# Swapping side chains on a nanobody against a VbhA domain protein

The target was the antitoxin VbhA domain-containing protein from Paenibacillus.

Target sequence: MAVKKTLKTEARSISAPRYALDELETHAKELFEVRAEVLAGAMYGADGELFTVTEVKERIQQFMKAKVD

Starting nanobody, numbered sequentially along the chain: QVQLVESGGGLVQAGGSLRLSCAASERISDFVYTGWFRQAPGKEREFVAAISMSGSKTDYADSVKGRFTISRDNNKNTISLQMNSLKPEDTAVYYCAASEDIYARGREERYDHWGQGTQVTVSS

This is the structural model for those sequences.
Amino acid sequence: MAVKKTLKTEARSISAPRYALDELETHAKELFEVRAEVLAGAMYGADGELFTVTEVKERIQQFMKAKVD
Amino acid sequence: QVQLVESGGGLVQAGGSLRLSCAASERISDFVYTGWFRQAPGKEREFVAAISMSGSKTDYADSVKGRFTISRDNNKNTISLQMNSLKPEDTAVYYCAASEDIYARGREERYDHWGQGTQVTVSS
């Protein structure tokens, strides 16, 4: 009989999954249309270890807006 | 609660074209992947096409490459599937699906949000 215990840390934090920055960098082009170097630049100095895709998207947008011109 | 509603299905002759649309309602977050799956009678549901949140990555099942095109309109919060050169084997219920998982791509089990499906019937 299989044990169907859900992980105790399955919190209803509710939002999208969170990922480490190096993991997101592997997918930078497909997620954000940027090279990994741009993502690393945009996230330089960011607080924390795990991020949602939306948090990173917003930070990249802010980073790119500041560098236009 | 994210809700997905497919439209554009119907009956079409082989060789014809059809365009499916999927509208999301009450969504609050961006989807990392959105796509289309289909299920023919008596068969398992299979992957058709997926598009990443930026639109820069598209994946297609081999059986539809060159004939189907997925696109995304972030302003309208919709995705579309243009189906050209339709064949009788394309007959199926087509489901719109969405995922917040960066690993979803064409992997059905990683999609958490599903529409009710729209019937596409291709006659010979």

All structures and binding effects described here were computed, and none was measured.

## Step 1: I102N and Y103W

The binder was first modified through I102N and Y103W, and its predicted affinity fell sharply. In the starting CDR3 loop, I102 had nestled against target Y19, E23, H27 and L31, with its backbone hydrogen-bonded to Y19. Binder Y103 had rested on target E23 and H27 and formed a hydrogen bond to E23.

The variant could not be placed reliably, so its contacts were unknown. Asparagine may have been too polar for the isoleucine's site, and tryptophan was bulkier than tyrosine and lacked its hydroxyl. The starting sequence remained the working design.

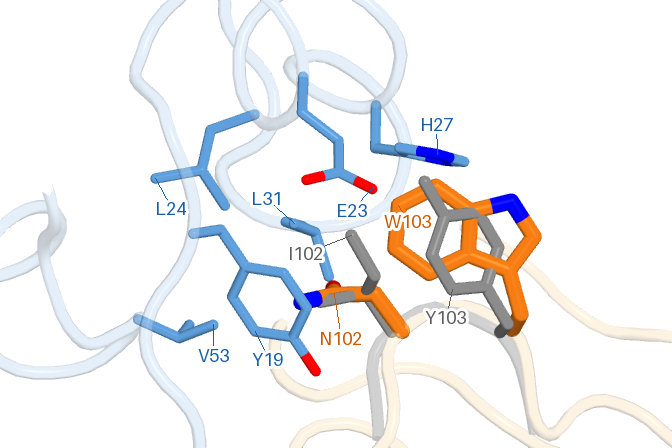
I102N and Y103W laid onto the earlier pose near target Y19, E23, H27 and L31, with old side chains gray, new ones orange and target residues blue. Throughout, dashed lines are the polar contacts of just the one model drawn; only those that persist from model to model count as bonds in the text.

## Step 2: I102L and Y103F

My read of the prediction for I102L and Y103F was a probable large loss in affinity. Both swaps were conservative, yet no dependable binding pose emerged. Leucine moved the branch point of the side chain that had fitted against target Y19, H27 and L31, while phenylalanine removed the hydroxyl available to target E23. This suggested that the patch needed a particular shape, a hydrogen bond, or both. Neither swap was kept.

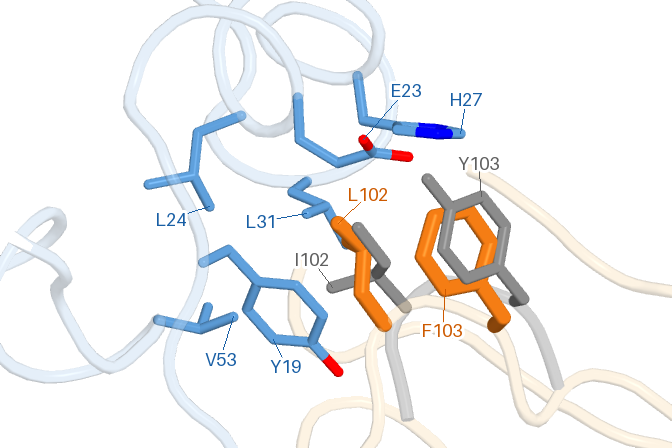
I102L and Y103F beside target Y19, E23, H27 and L31.

## Step 3: D30Q and Y103Q

For the variant with D30Q and Y103Q, computed affinity was far lower than the working design's. Binder D30, in CDR1, had formed a salt bridge with target K57, and glutamine removed the charge behind that pairing. At binder position 103, glutamine could still donate a hydrogen bond but offered no ring to lay against target H27. With no trustworthy pose, the effects could not be separated, and the pair was dropped.

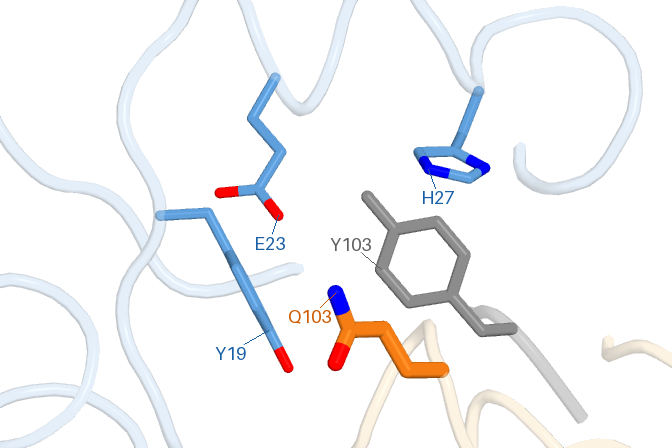
Y103Q with target Y19, E23 and H27.

## Step 4: S54D and I102N

Per the model, S54D and I102N probably lowered affinity a great deal. Binder S54, in CDR2, had hydrogen-bonded to the backbone of target E30 and lain against target F32 and E33. The variant's placement was uncertain, but an aspartate near those glutamates could have been repelled. Asparagine again took away the hydrophobic side chain at binder position 102. The working design was unchanged.

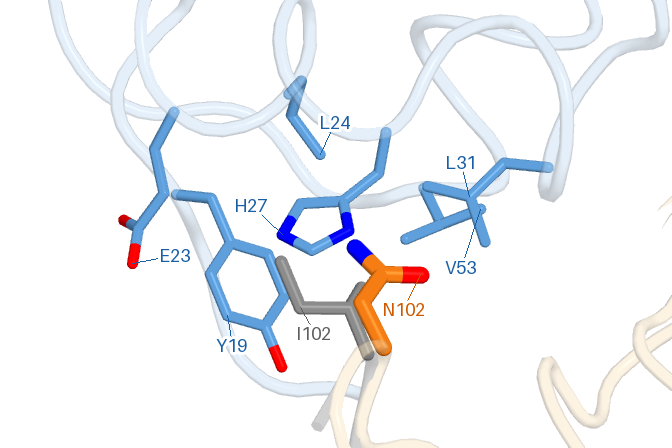
I102N superimposed on the earlier pose, among target Y19, E23, H27 and L31.

## Step 5: F31L and K57T

Carrying F31L and K57T, the binder was expected to attach more firmly. Binder position 31, in CDR1, made no lasting target contact as either phenylalanine or leucine. In CDR2, binder K57 had leaned on target E30, whereas the shorter threonine only grazed it. These contacts did not explain the gain, and neither swap could take the credit alone. Both entered the working design.

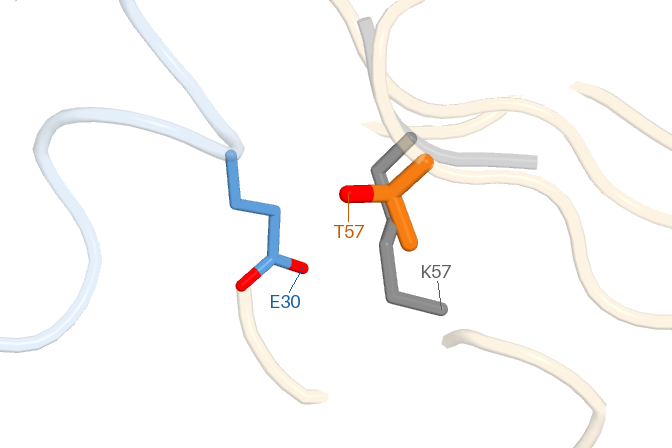
Binder K57T next to target E30.

## Step 6: Y33S and T57K

With Y33S and T57K, the binder's modelled affinity dropped steeply. Binder Y33, in CDR1, had both pressed against target E30 and hydrogen-bonded to it, while binder T57 had only skimmed that residue. No reliable pose was found afterward.

Serine kept a hydroxyl but probably lacked the reach to stand in for tyrosine. Because the starting binder had held a pose with lysine at position 57, Y33S seemed the likelier cause, although it was not tested alone. Both swaps were discarded.

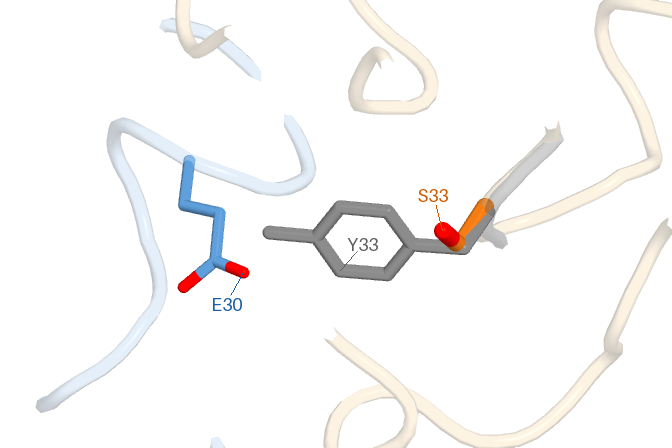
Y33S overlaid on the earlier pose beside target E30.

## Step 7: E100D and D101S

I read the prediction for E100D and D101S as a probable gain in affinity. Contacts at these CDR3 positions hardly changed: residue 100 still sat against target P17, and residue 101 still just brushed target Y19. Elsewhere, binder S56 gained a hydrogen bond to the backbone of target E30.

Shorter side chains and less negative charge may have let the loops settle better on a site rich in glutamates. Both swaps were carried forward.

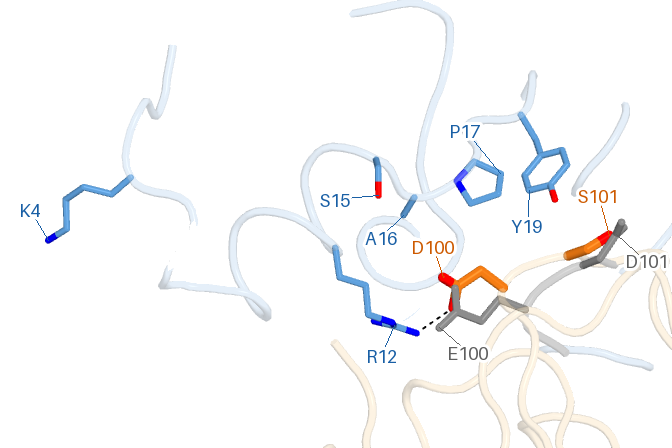
E100D and D101S near target R12, P17 and Y19.

## Step 8: S56D and R105K

Against the working design, the S56D and R105K variant had similar predicted affinity. Binder S56, in CDR2, had hydrogen-bonded to the backbone of target K29 and E30. Aspartate gave up those bonds, rested against target K29 and brought its charge near the like charge of target E33.

Binder S54 meanwhile gained a bond to the backbone of target K29, which may have compensated. In CDR3, residue 105 made only glancing contact with target E30 as either arginine or lysine. The pair was not adopted.

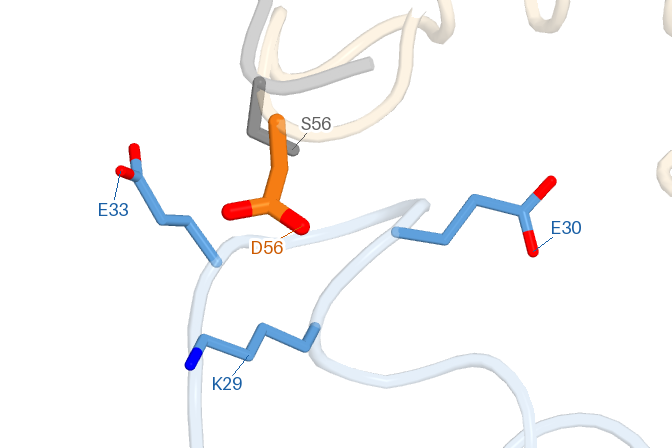
S56D with target K29, E30 and E33.

## Step 9: S54T and D100W

According to the model, S54T and D100W probably reduced affinity. The binder shifted on the target, and its residue 54 left target F32 and moved its hydrogen bond from the backbone of target E30 to that of target L31. Binder T57 gained a bond to the backbone of target E30, but binder S56 lost its bond to target K29.

Tryptophan lay against target P17, as aspartate had. Its bulk or threonine's added methyl group could have prompted the shift, and neither swap was retained.

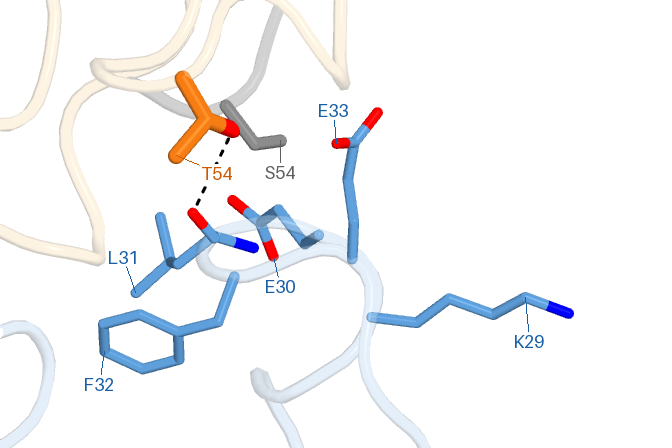
S54T alongside target K29, E30, L31, F32 and E33.

## Step 10: L31Y and S101L

Bearing L31Y and S101L, the binder was predicted to hold the target much less firmly. Tyrosine at binder position 31 found no steady partner, like the leucine before it. Binder L101 settled against target P17 in place of serine's faint contact with target Y19, while binder S56 lost its bond to the backbone of target E30.

The added bulk may have disturbed how the loops sat, though the contacts accounted poorly for so large a loss. The working design stayed as it was.

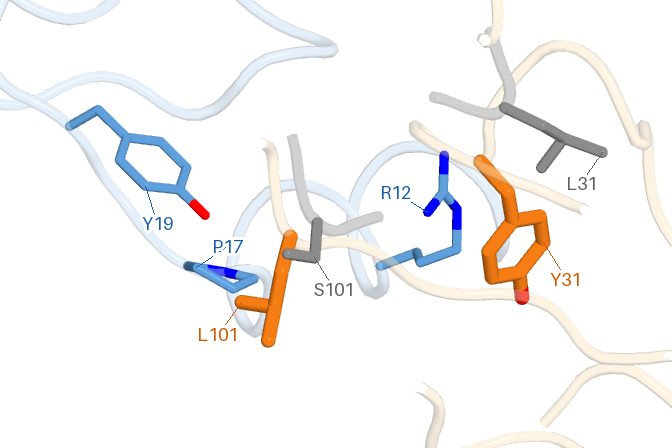
Binder S101L and L31Y with target R12, P17 and Y19.

## Step 11: L31E and I102Y

Through L31E and I102Y, the binder lost a great deal of predicted affinity. Binder L31 had made no regular contact, but I102 had fitted against target Y19, H27 and L31. The variant had no credible pose and was set aside.

Tyrosine may have been too large for that site. Asparagine, leucine and tyrosine at position 102 had now all accompanied heavy losses, suggesting a preference for isoleucine's shape, although each had come with another swap.

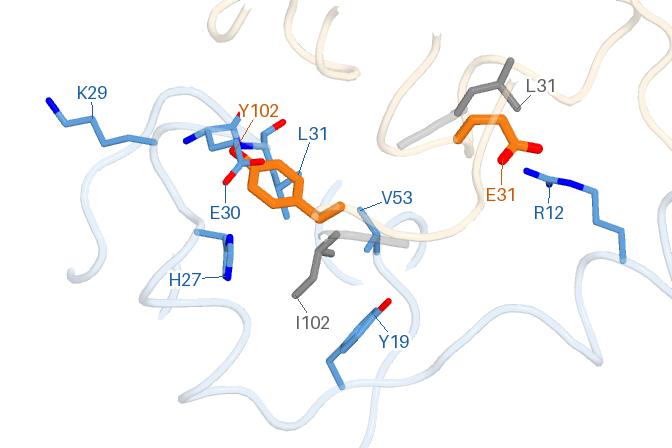
Binder I102Y and L31E placed on the earlier pose, with target R12, Y19, H27 and L31.

## Step 12: D30L and H113L

My reading of the model for D30L and H113L was a probable loss in affinity. Binder D30's salt bridge with target K57 disappeared, and leucine offered only a light touch on target T54. Binder position 113, in CDR3, had no persistent target contact before or after. The missing charge pair was the simplest explanation, though an indirect effect of H113L remained possible. Neither swap went forward.

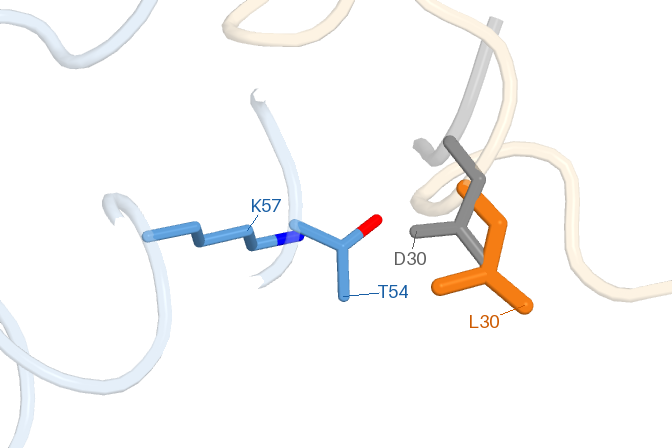
D30L near target T54 and K57.

## Step 13: D30S and L31E

For the D30S and L31E variant, computed affinity was lower than the working design's. Serine, like leucine before it, lost the salt bridge to target K57 and scarcely reached target T54. Binder E31 formed a new salt bridge with target R12, but this apparently did not make up the difference. Charge pairs at different sites need not be worth the same, and the working design kept D30 and L31.

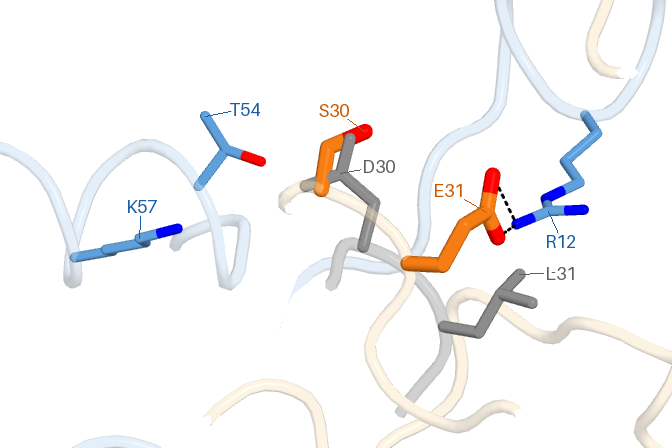
Binder D30S and L31E with target R12, T54 and K57.

## Step 14: M53I and S54L

Per the model, M53I and S54L probably boosted affinity. In CDR2, isoleucine kept methionine's contact with target L31 but lost the one with target V53. Leucine at position 54 surrendered serine's hydrogen bond to the backbone of target E30, stayed against target F32 and reached target K57. Binder T57 gained a bond to the backbone of target E30.

Leucine plausibly suited the nonpolar surface offered by a phenyl ring and a lysine's carbon chain, while threonine made up for the lost bond. The swaps joined the working design together, their separate effects unknown.

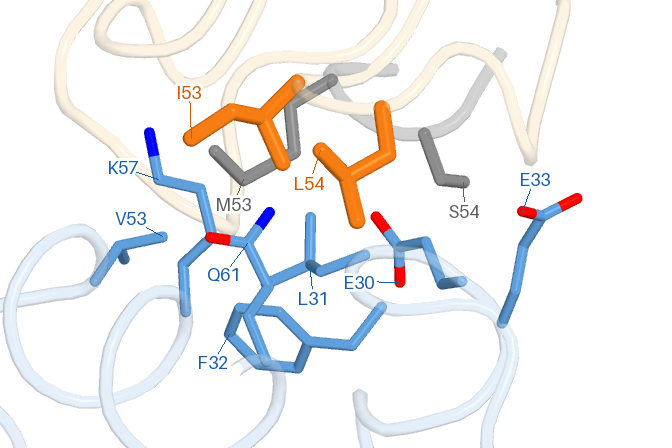
S54L and M53I among target E30, L31, F32, V53 and K57.

## Step 15: I53M and D100V

Carrying I53M and D100V, the binder was expected to attach far less firmly. The restored methionine found no stable contact, valine remained against target P17, and the pose moved. Target K57 lost both its salt bridge with binder D30 and its hydrogen bond with the backbone of binder S29.

Binder D30 instead met target A16 and hydrogen-bonded to target T54, while binder L54 traded target F32 for V53. These new contacts seemed poor substitutes, but which swap drove the movement was unclear. Both were rejected.

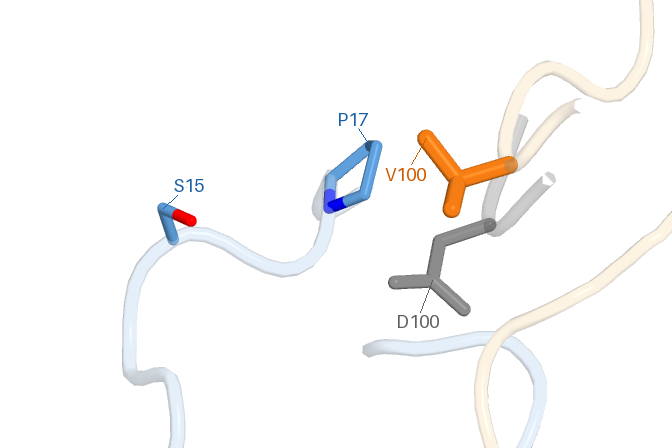
D100V beside target S15 and P17.

## Step 16: Y33I and D100K

When the binder was modified through Y33I and D100K, its computed affinity fell heavily. Isoleucine's side chain could not supply the hydrogen bond that binder Y33 had made to target E30, and lysine reversed the charge of the residue lying against target P17. No convincing pose was available to distinguish these effects, although the result echoed the earlier removal of Y33. The working design was retained.

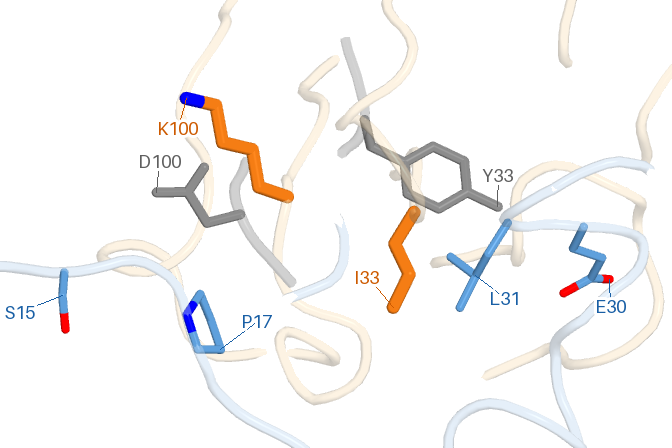
D100K and Y33I with target S15, P17, E30 and L31.

## Step 17: S101T and Y103D

I took the prediction for S101T and Y103D as a probable loss in affinity. Binder T101 only grazed target Y19, as serine had. Aspartate at position 103 lost tyrosine's hydrogen bond and packing with target E23 and kept just a trace of contact with target H27. A short acidic side chain was probably a poor match beside a glutamate.

Binder V32 and Y33 gained contact with target L31, and binder D100 formed a salt bridge with target R12, apparently without offsetting the loss. The swaps were not kept.

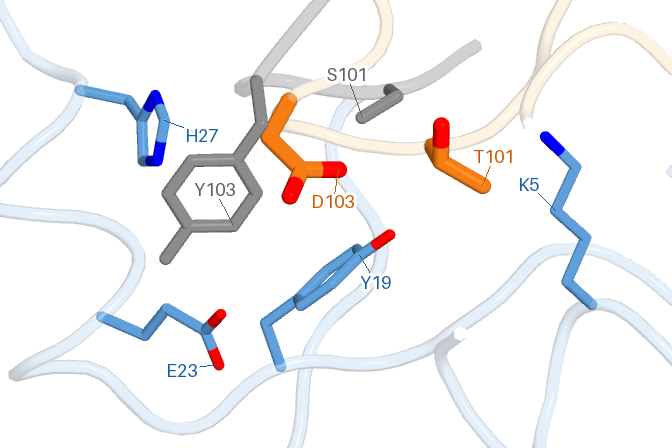
Y103D and S101T near target Y19, E23 and H27.

## The resulting design

The best design overall came from step 14 and carried F31L, M53I, S54L, K57T, E100D and D101S. Its predicted binding was far better than the starting nanobody's, and its interface was modelled with moderate confidence.

Final sequence: QVQLVESGGGLVQAGGSLRLSCAASERISDLVYTGWFRQAPGKEREFVAAISILGSTTDYADSVKGRFTISRDNNKNTISLQMNSLKPEDTAVYYCAASDSIYARGREERYDHWGQGTQVTVSS

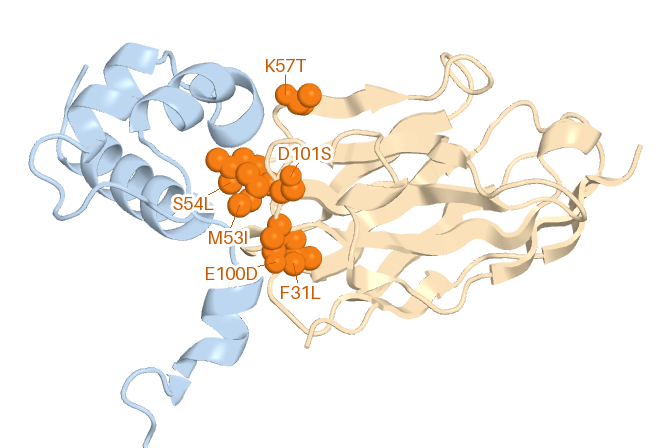
The whole final complex, with the target pale blue, the binder pale orange and side chains that differ from the start as orange spheres.

## What this target wanted from a binder

The predictions favored keeping the original core of the interface. In CDR3, that meant hydrophobic, branched I102 against target Y19, H27 and L31, and the ring and hydroxyl of Y103 at target H27 and E23. In CDR1, it meant Y33 reaching target E30 and acidic D30 pairing with target K57.

In CDR2, they favored small hydroxyl side chains at S52, S56 and T57, bonded to the target backbone around E30, with nonpolar I53 and L54 against target L31, F32 and K57. Compact D100 and S101 in CDR3 suited the region near target P17 and Y19.

The predictions argued against replacing binder Y33, I102 or Y103, even conservatively for the latter pair, and against neutralizing D30 or placing bulky or hydrophobic side chains at positions 100 and 101. Because every swap had a partner, these preferences were inferences from paired changes.